Client: The target is a C-type lectin domain-containing protein from Archelosauria, with this sequence: MKLVLVLALALLGAVSARQLHEGTPEQEVPAEQGEEEPGEPEPPCPMESESFRMIVPGQGGHTCRYVFVNNCQPFWTAQRLCARCYHGHLASIHNYATNQRLRCTARARTNRGQVWIGGYTSRWHRCLRSHWIDHSLWNYSNWASGNPSHASQMCVALCTTGGRWRSVNCQARLPFICAY

The starting minibinder is: NFFSSGGGGIVLVSERQLRRYERAFRQFKRAYDAGDFSLEESIELYLSLLRFAQALERATSDSARVRRRLRRLRRAVRRQLRHMERKINELMAQ

Folding the sequences together gives this model.
Amino acid sequence: MKLVLVLALALLGAVSARQLHEGTPEQEVPAEQGEEEPGEPEPPCPMESESFRMIVPGQGGHTCRYVFVNNCQPFWTAQRLCARCYHGHLASIHNYATNQRLRCTARARTNRGQVWIGGYTSRWHRCLRSHWIDHSLWNYSNWASGNPSHASQMCVALCTTGGRWRSVNCQARLPFICAY
Amino acid sequence: NFFSSGGGGIVLVSERQLRRYERAFRQFKRAYDAGDFSLEESIELYLSLLRFAQALERATSDSARVRRRLRRLRRAVRRQLRHMERKINELMAQ
Repeated sequence: MKLVLVLALALLGAVSARQLHEGTPEQEVPAEQGEEEPGEPEPPCPMESESFRMIVPGQGGHTCRYVFVNNCQPFWTAQRLCARCYHGHLASIHNYATNQRLRCTARARTNRGQVWIGGYTSRWHRCLRSHWIDHSLWNYSNWASGNPSHASQMCVALCTTGGRWRSVNCQARLPFICAY
Repeated sequence: NFFSSGGGGIVLVSERQLRRYERAFRQFKRAYDAGDFSLEESIELYLSLLRFAQALERATSDSARVRRRLRRLRRAVRRQLRHMERKINELMAQ
């Protein structure tokens, strides 16, 4: 835990640091003709026709912005697309009104029965803990009966019929909802 | 909220700032690849690298040489994100 915090702060500090003048000159390294692309290329950003932006009033008068993406991806790929293409993350949900608004939009926009939202579960001793990937407080749940699953650690999908949540294998290809 | 979208403003990056980005990523990658992290720790590190990647997408320079190095860095970061994703998926399958 402490090592994780140190690495995260060092990495994010490098991009958030003020424009300080450093006194240590560095010679230019030779051009790095990298041998990249040893794996599968990143998927392109979803087409405009595959996305639908929406605004949901938040508690306390705050407005939350979402995009529904009708482009089926595994959970972590969907998260990367939310970050890269929409400058956000898979959506967290904190009240029933938001849940049903997102459900209704998804049901109107895909024939899939499930869409990714930004939750995952992990084991802690013999219990499951639920997490939002945006680190927001887990203060609302809408689990379907028998969920979350105690099987392998799982990702969370919202069912478009009733808005209930289920544990789903993170490799499943589903449409997804980003918050930004 | 760690992932709140800010404006998408372009950031001009000096060569010294680019070297700082490259060093930070190299140190991060070395520590991650050498470490043995829990699922939660692995996800936290992955999300941190995603924020770093998002910041790199806004970075540019008037120097063509710096822009080429930024593109190379962005590609290296994407490879590391995919590597970390595979490790996370392995942990989740257990």

Consultant: All the structures and outcomes here are computed predictions, untested by experiment.

Client: What happens with p.Leu47Phe, in the binder's second helix?

Consultant: Predicted binding is far weaker than for the starting design, so the leucine stays. Leu47 rests against target Ile133, whereas the phenylalanine variant cannot be placed on the target with confidence. A rigid aromatic ring may be too bulky for a space that suits leucine, though without a reliable structure that is only an inference.

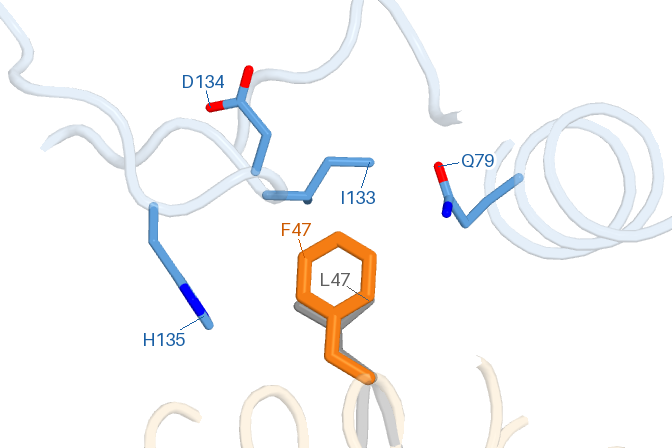
The p.Leu47Phe variant is laid onto the earlier design's pose, with the old side chain gray, the new one orange and target Gln79, Ile133, Asp134 and His135 blue. Dashes in these pictures mark polar contacts in a single prediction; only those that persist from model to model count as bonds in the text.

Client: And p.Arg20Thr, in the first helix?

Consultant: Predicted affinity is about the same, and the starting design remains the best design so far. Arg20 only grazes target Ala14 and Ala17, and threonine finds no lasting partner. The binder shifts, losing hydrogen bonds from its Glu44 to target His135 and from its Glu85 to the backbone of target Thr77, with no evident net cost.

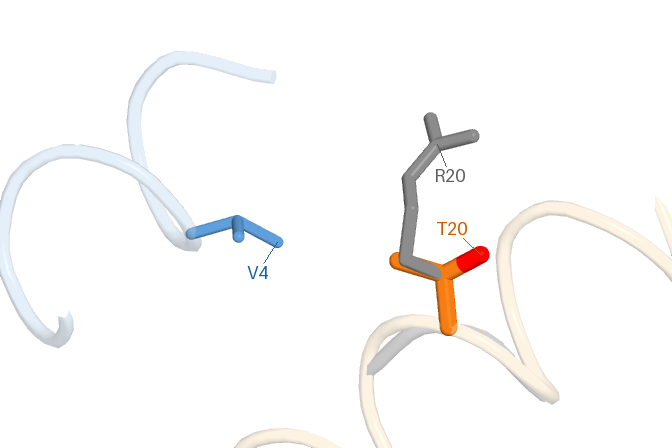
For p.Arg20Thr, the old binder is laid onto the new pose, with target Val4 drawn.

Client: What about p.Arg78Tyr, in the third helix?

Consultant: Predicted binding is far stronger, making this the best design so far. Arginine lies against target Glu42; tyrosine keeps that contact and also reaches target Arg80 and Arg84. Binder Tyr46 gains a hydrogen bond and packing with target Arg80 too. A neutral ring probably suits this patch because arginines can lie along its face, whereas another positive charge would repel them.

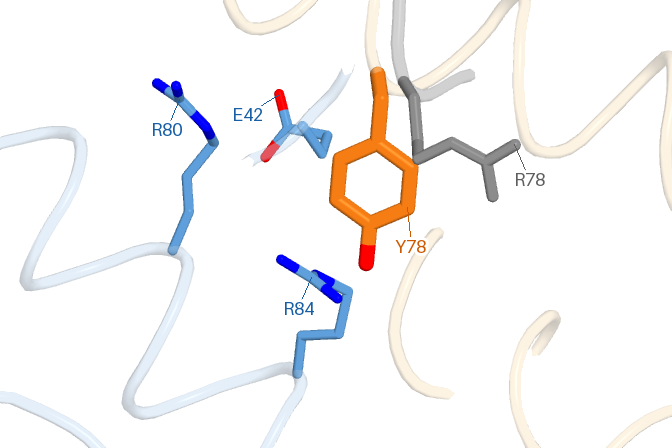
The p.Arg78Tyr substitution is shown with target Glu42, Arg80 and Arg84.

Client: With Tyr78 carried forward, what does p.Arg19Ile do in the first helix?

Consultant: It leaves predicted affinity essentially unchanged and is not kept. Arg19 forms a salt bridge with target Glu26 and touches target Val29, while isoleucine lies against target Glu28 instead. The bridge may be worth little, as is common for charge pairs exposed to water.

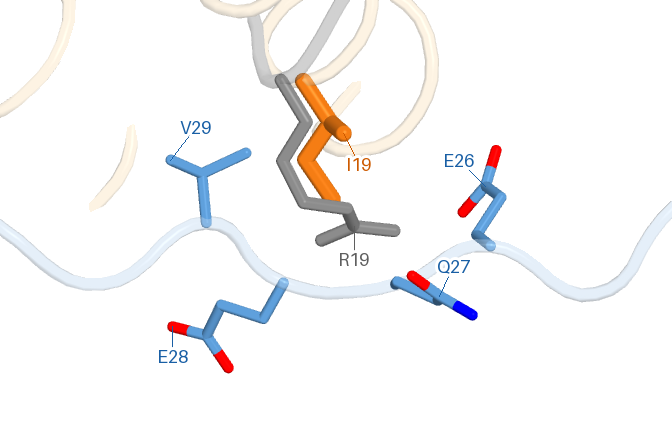
The p.Arg19Ile substitution appears beside target Glu26, Gln27, Glu28 and Val29.

Client: How does p.Ser4Ala fare, in the binder's opening loop?

Consultant: Predicted binding is much the same, so Ser4 stays. Serine has no stable contact, and alanine only brushes target His87 and Tyr180. Binder Phe2 leaves target His135 and binder Arg16 leaves target Glu22, which suggests that neither contact is crucial.

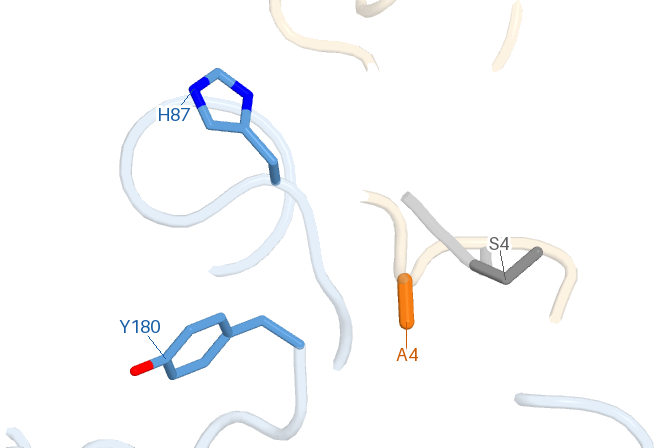
Target His87 and Tyr180 are drawn with p.Ser4Ala.

Client: And p.Arg75His, in the third helix?

Consultant: There is no appreciable change in predicted affinity, and the arginine is retained. Its salt bridge to target Glu36 disappears, and histidine makes nothing in its place. This looks like another dispensable charge pair with the target's acidic loop.

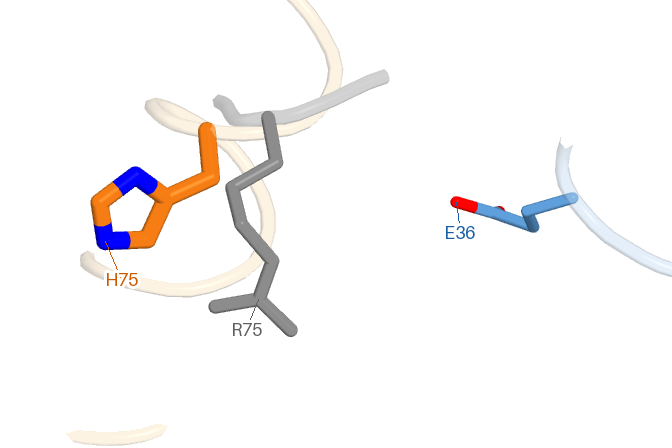
The p.Arg75His substitution is shown with target Glu36.

Client: What comes of p.Ala55His, in the second helix?

Consultant: Predicted binding is level with the best design so far, which keeps Ala55. Both side chains sit against target Val15, so the larger ring seems to fit without adding much. A new hydrogen bond from the backbone of binder Gln94 to target Arg123 brings no evident benefit.

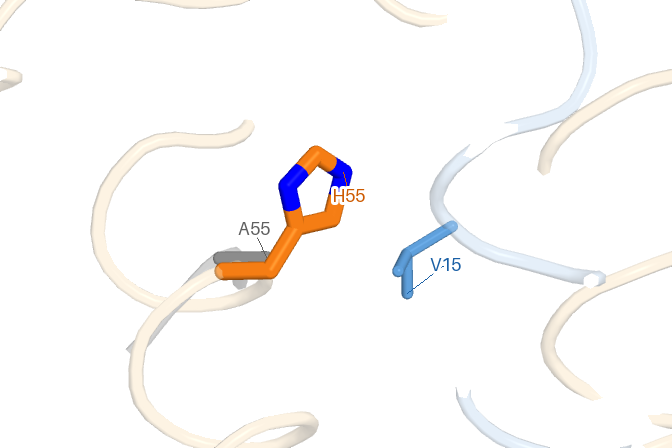
Target Val15 is drawn beside p.Ala55His.

Client: What about p.Glu40His together with p.Gln54Val, both in the second helix?

Consultant: Predicted affinity is higher, and both substitutions join the best design so far. Glu40 hydrogen-bonds to target Ser122 and His131, whereas His40 bonds to target Tyr120. Val54, like the glutamine it replaces, touches target Ala83, and a compact nonpolar side chain may suit that methyl group better. The binder also shifts, moving its Leu47 from target Ile133 to target Gln79 and releasing contacts made by its Phe2 and Phe3. Because the substitutions come together, neither can take the credit alone.

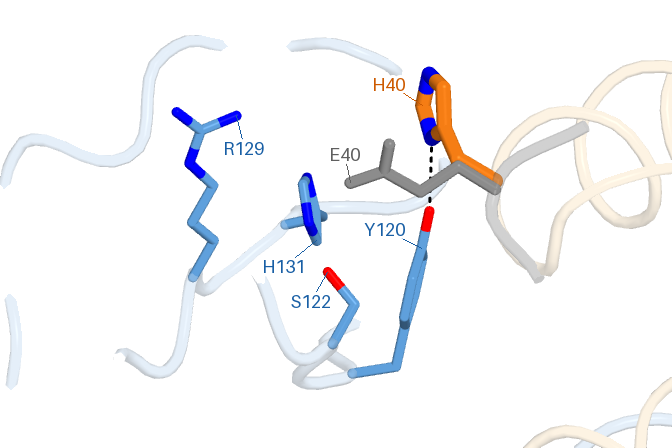
The p.Glu40His substitution is shown with target Tyr120, Ser122, Arg129 and His131.

Client: On that background, what does p.Ser4Ala do?

Consultant: Again predicted binding hardly moves, and the serine stays. Neither residue holds a steady contact here. The pose adjusts, with binder Gln17 hydrogen-bonding to the backbone of target Ala14 and binder Arg51 meeting target Leu12, but added contacts need not mean higher predicted affinity.

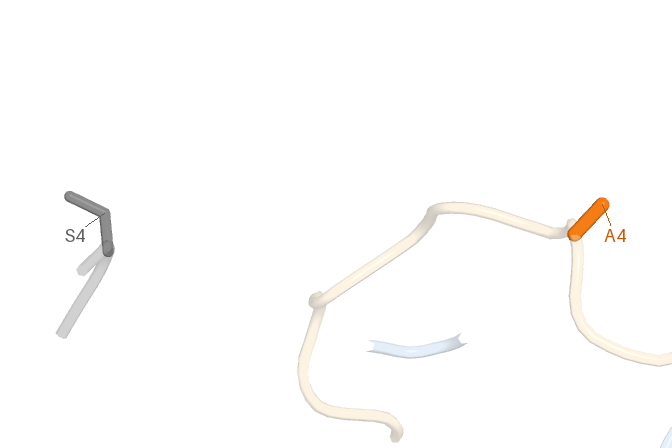
For p.Ser4Ala, the old binder is laid onto the new pose, with no target residue near enough to draw.

Client: And p.Phe28Leu in the first helix, combined with p.Glu85Trp in the third?

Consultant: Predicted affinity is far lower, and both are discarded. In the best design so far, Phe28 sits against target Leu7 and Leu11, while binder Glu85 touches target Trp76 and forms a salt bridge with target Arg80. The variant has no reliable bound arrangement. Leucine may underfill the hydrophobic patch, and tryptophan removes a complementary charge while adding bulk; either or both could be responsible.

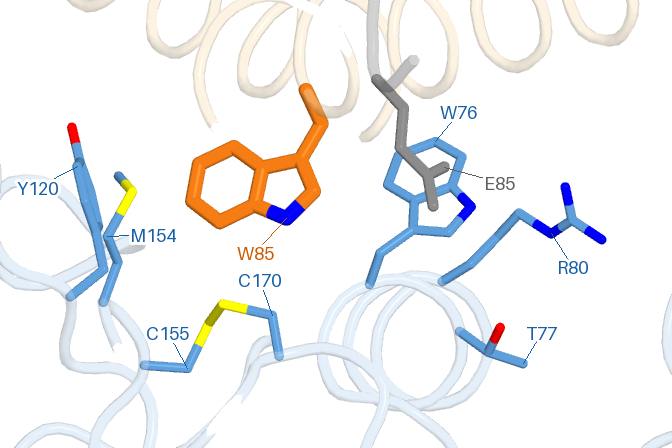
The p.Glu85Trp substitution is shown among target residues including Trp76, Arg80, Tyr120 and Cys170.

Client: How about p.Asn89Glu, late in the third helix?

Consultant: This gives stronger predicted binding and becomes the best design so far. Asparagine touches target Gln171, whereas glutamate hydrogen-bonds to target Trp76 and rests on target Cys170. Its extra length plausibly brings a good acceptor within reach of the tryptophan's ring NH. The binder resettles as well: its Ile43 gains target Ile133 and His135, and its Val54 gains target Arg84, although its Tyr46 loses hydrogen bonds. The benefit may therefore come partly from the changed fit.

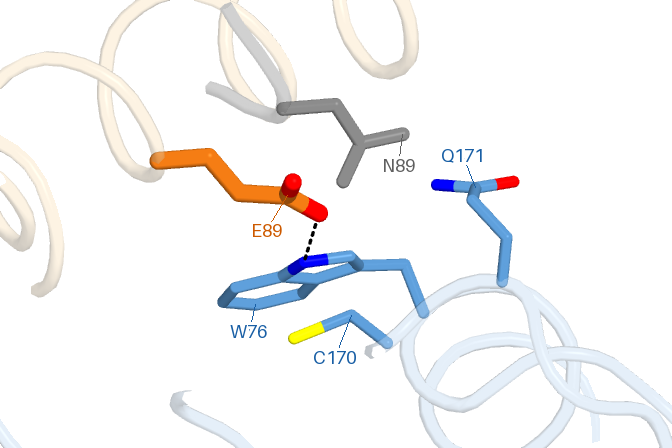
Target Trp76, Cys170 and Gln171 are drawn with p.Asn89Glu.

Client: With Glu89 in place, what follows from p.His40Asn?

Consultant: Predicted affinity is similar, so His40 remains. In the current pose the histidine only skims target His135, and asparagine has no persistent partner. The binder shifts and sheds some packing on target Ala14 and Val15. Histidine thus seems unnecessary at this stage, whatever its earlier role.

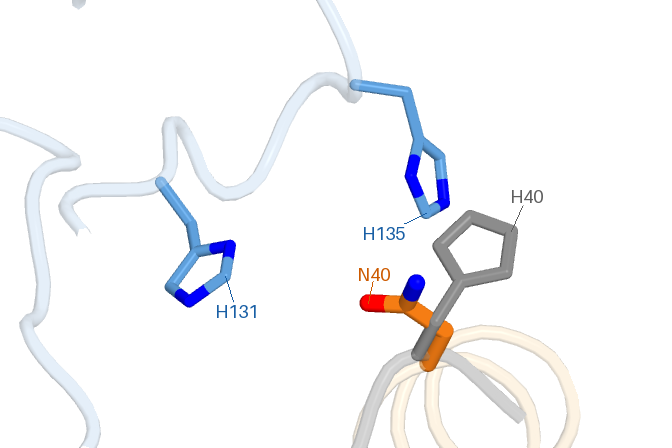
The p.His40Asn substitution appears with target His131 and His135.

Client: And p.Arg75Lys, in the third helix?

Consultant: It makes no real difference to predicted binding and is not adopted. Arg75 has no stable contact in this pose. Lysine forms a salt bridge with target Glu36, while binder Glu41 loses its hydrogen bond to the backbone of target Met1. Together with the histidine variant, this suggests that the bridge matters little either way.

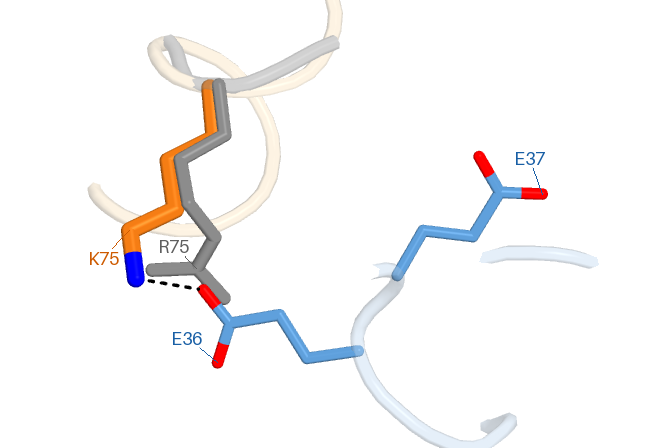
The p.Arg75Lys substitution is shown with target Glu36 and Glu37.

Client: What about p.Arg68Gln in the third helix, with p.Gln94Asp at the binder's C terminus?

Consultant: Predicted affinity holds steady, and neither is carried forward. Binder position 68 makes no lasting contact with either side chain, and position 94 only grazes target Arg123 in both forms. Aspartate could in principle pair with that arginine, but no salt bridge appears.

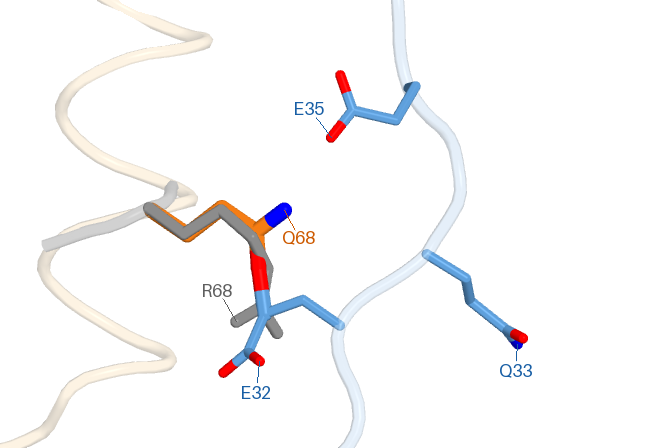
Target Glu32, Gln33 and Glu35 are drawn with p.Arg68Gln.

Client: And p.Gly8Ser in the opening loop, with p.Ala55Met in the second helix?

Consultant: The pair leaves predicted binding about where it is, so both are set aside. Neither glycine nor serine engages the target. Methionine touches target Val15, as alanine and histidine do, while binder Tyr21 loses that contact and binder Glu44 picks up target Val4. Position 55 apparently tolerates bulk without rewarding it.

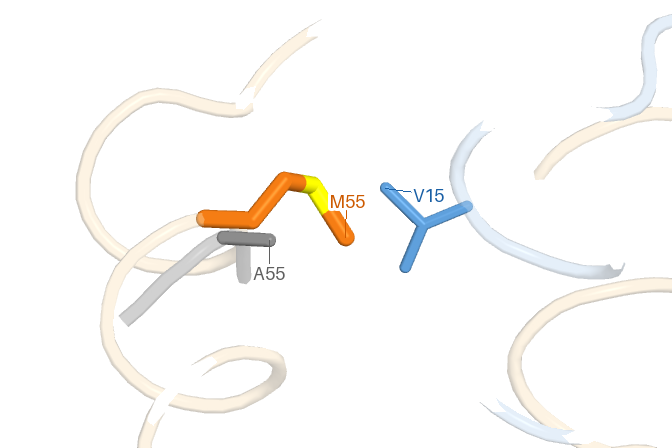
The p.Ala55Met substitution is shown beside target Val15.

Client: What does p.Arg19Ala do in the first helix?

Consultant: Predicted affinity is practically the same, and Arg19 stays. Here the arginine lies against target Glu28, a contact that the short alanine loses. As with isoleucine, the result suggests that this position contributes little.

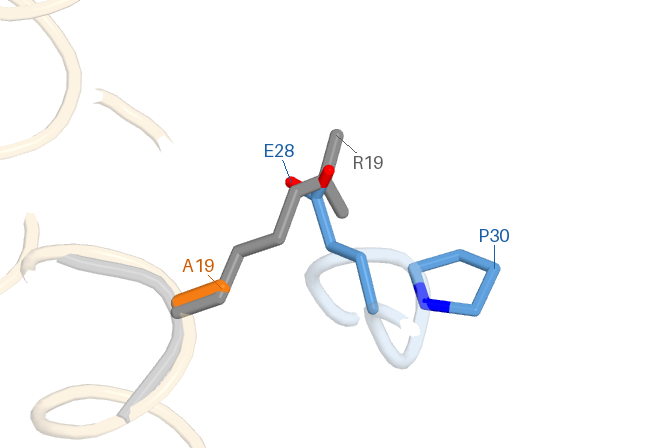
The p.Arg19Ala substitution appears with target Glu28 and Pro30.

Client: How does p.Leu50Thr in the second helix fare with p.Tyr78Lys in the third?

Consultant: Predicted binding is far weaker, so Leu50 and Tyr78 remain. Leucine packs against target Arg80 and Ala83, while the shorter, more polar threonine scarcely reaches that alanine. Lysine keeps the tyrosine's contact with target Glu42 but loses target Arg80, and puts a positive charge back near it. Contacts gained elsewhere, including a hydrogen bond from binder Tyr46 to target Arg80, do not compensate. The earlier gain from tyrosine makes its removal a likely contributor, but the two effects cannot be separated here.

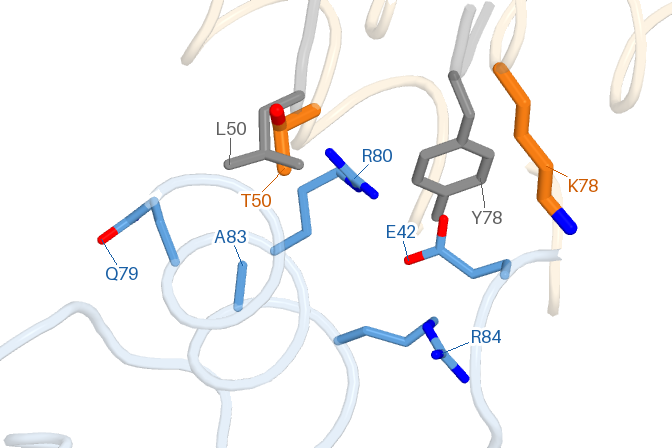
The substitutions p.Tyr78Lys and p.Leu50Thr are shown with target Glu42, Gln79, Arg80, Ala83 and Arg84.

Client: And p.Val54Leu in the second helix, with p.Leu81Glu in the third?

Consultant: Predicted affinity is lower, and neither is kept. Val54 touches target Ala83 and Arg84; leucine keeps the arginine but trades the alanine for target His87. Binder Leu81 only brushes target Arg80. Glutamate packs against it but also comes close to the like charge of target Glu42, and binder Arg82 loses its salt bridge to that residue. Repulsion is a plausible cause, though a poorer fit at position 54 could also contribute.

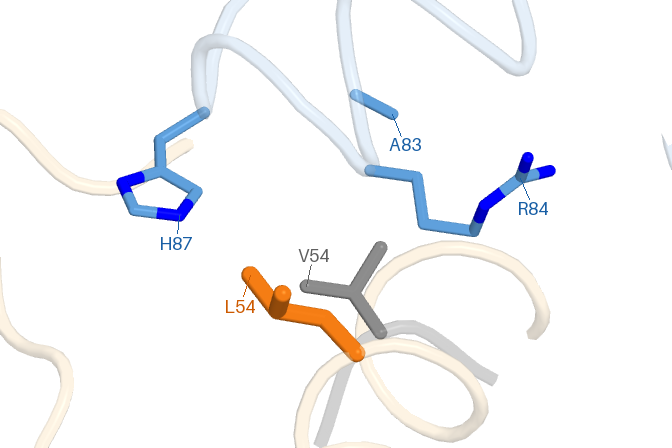
The p.Val54Leu substitution is shown with target Ala83, Arg84 and His87.

Client: Which design is best overall?

Consultant: The one combining p.Arg78Tyr, p.Glu40His, p.Gln54Val and p.Asn89Glu. Its predicted binding is far stronger than the starting design's, and its interface is modelled with confidence. Its sequence is: NFFSSGGGGIVLVSERQLRRYERAFRQFKRAYDAGDFSLHESIELYLSLLRFAVALERATSDSARVRRRLRRLRRAVYRQLRHMERKIEELMAQ

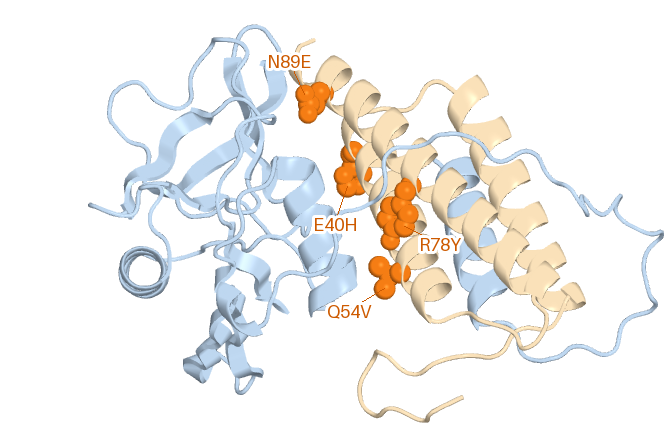
The whole final complex is shown with the target pale blue, the binder pale orange and the side chains that differ from the start as orange spheres.

Client: So what does this target want from a binder?

Consultant: The predictions favor close coverage of the target helix bearing Trp76, Arg80, Ala83 and Arg84. On the binder, that means a neutral aromatic at 78 and a hydrogen-bond acceptor with glutamate's reach at 89. Leucine at 50, a compact valine at 54 and glutamate at 85 also appear suitable, though their evidence comes from paired substitutions. Binder Ile43, Tyr46 and Ile88 pack around target Trp76, with binder Met92 against target Tyr120. A separate hydrophobic face, including binder Phe28, Leu45, Leu49 and Phe52, covers the target's N-terminal helix.

The predictions are largely indifferent to the substitutions tried at binder positions 4, 8, 19, 20, 55, 68, 75 and 94, even when salt bridges to the target's acidic loop come or go. They argue against phenylalanine at 47 and a positive charge at 78. With the caution due to paired changes, they also favor avoiding smaller side chains at 28 and 50, leucine at 54, tryptophan at 85 and a negative charge at 81, beside target Glu42.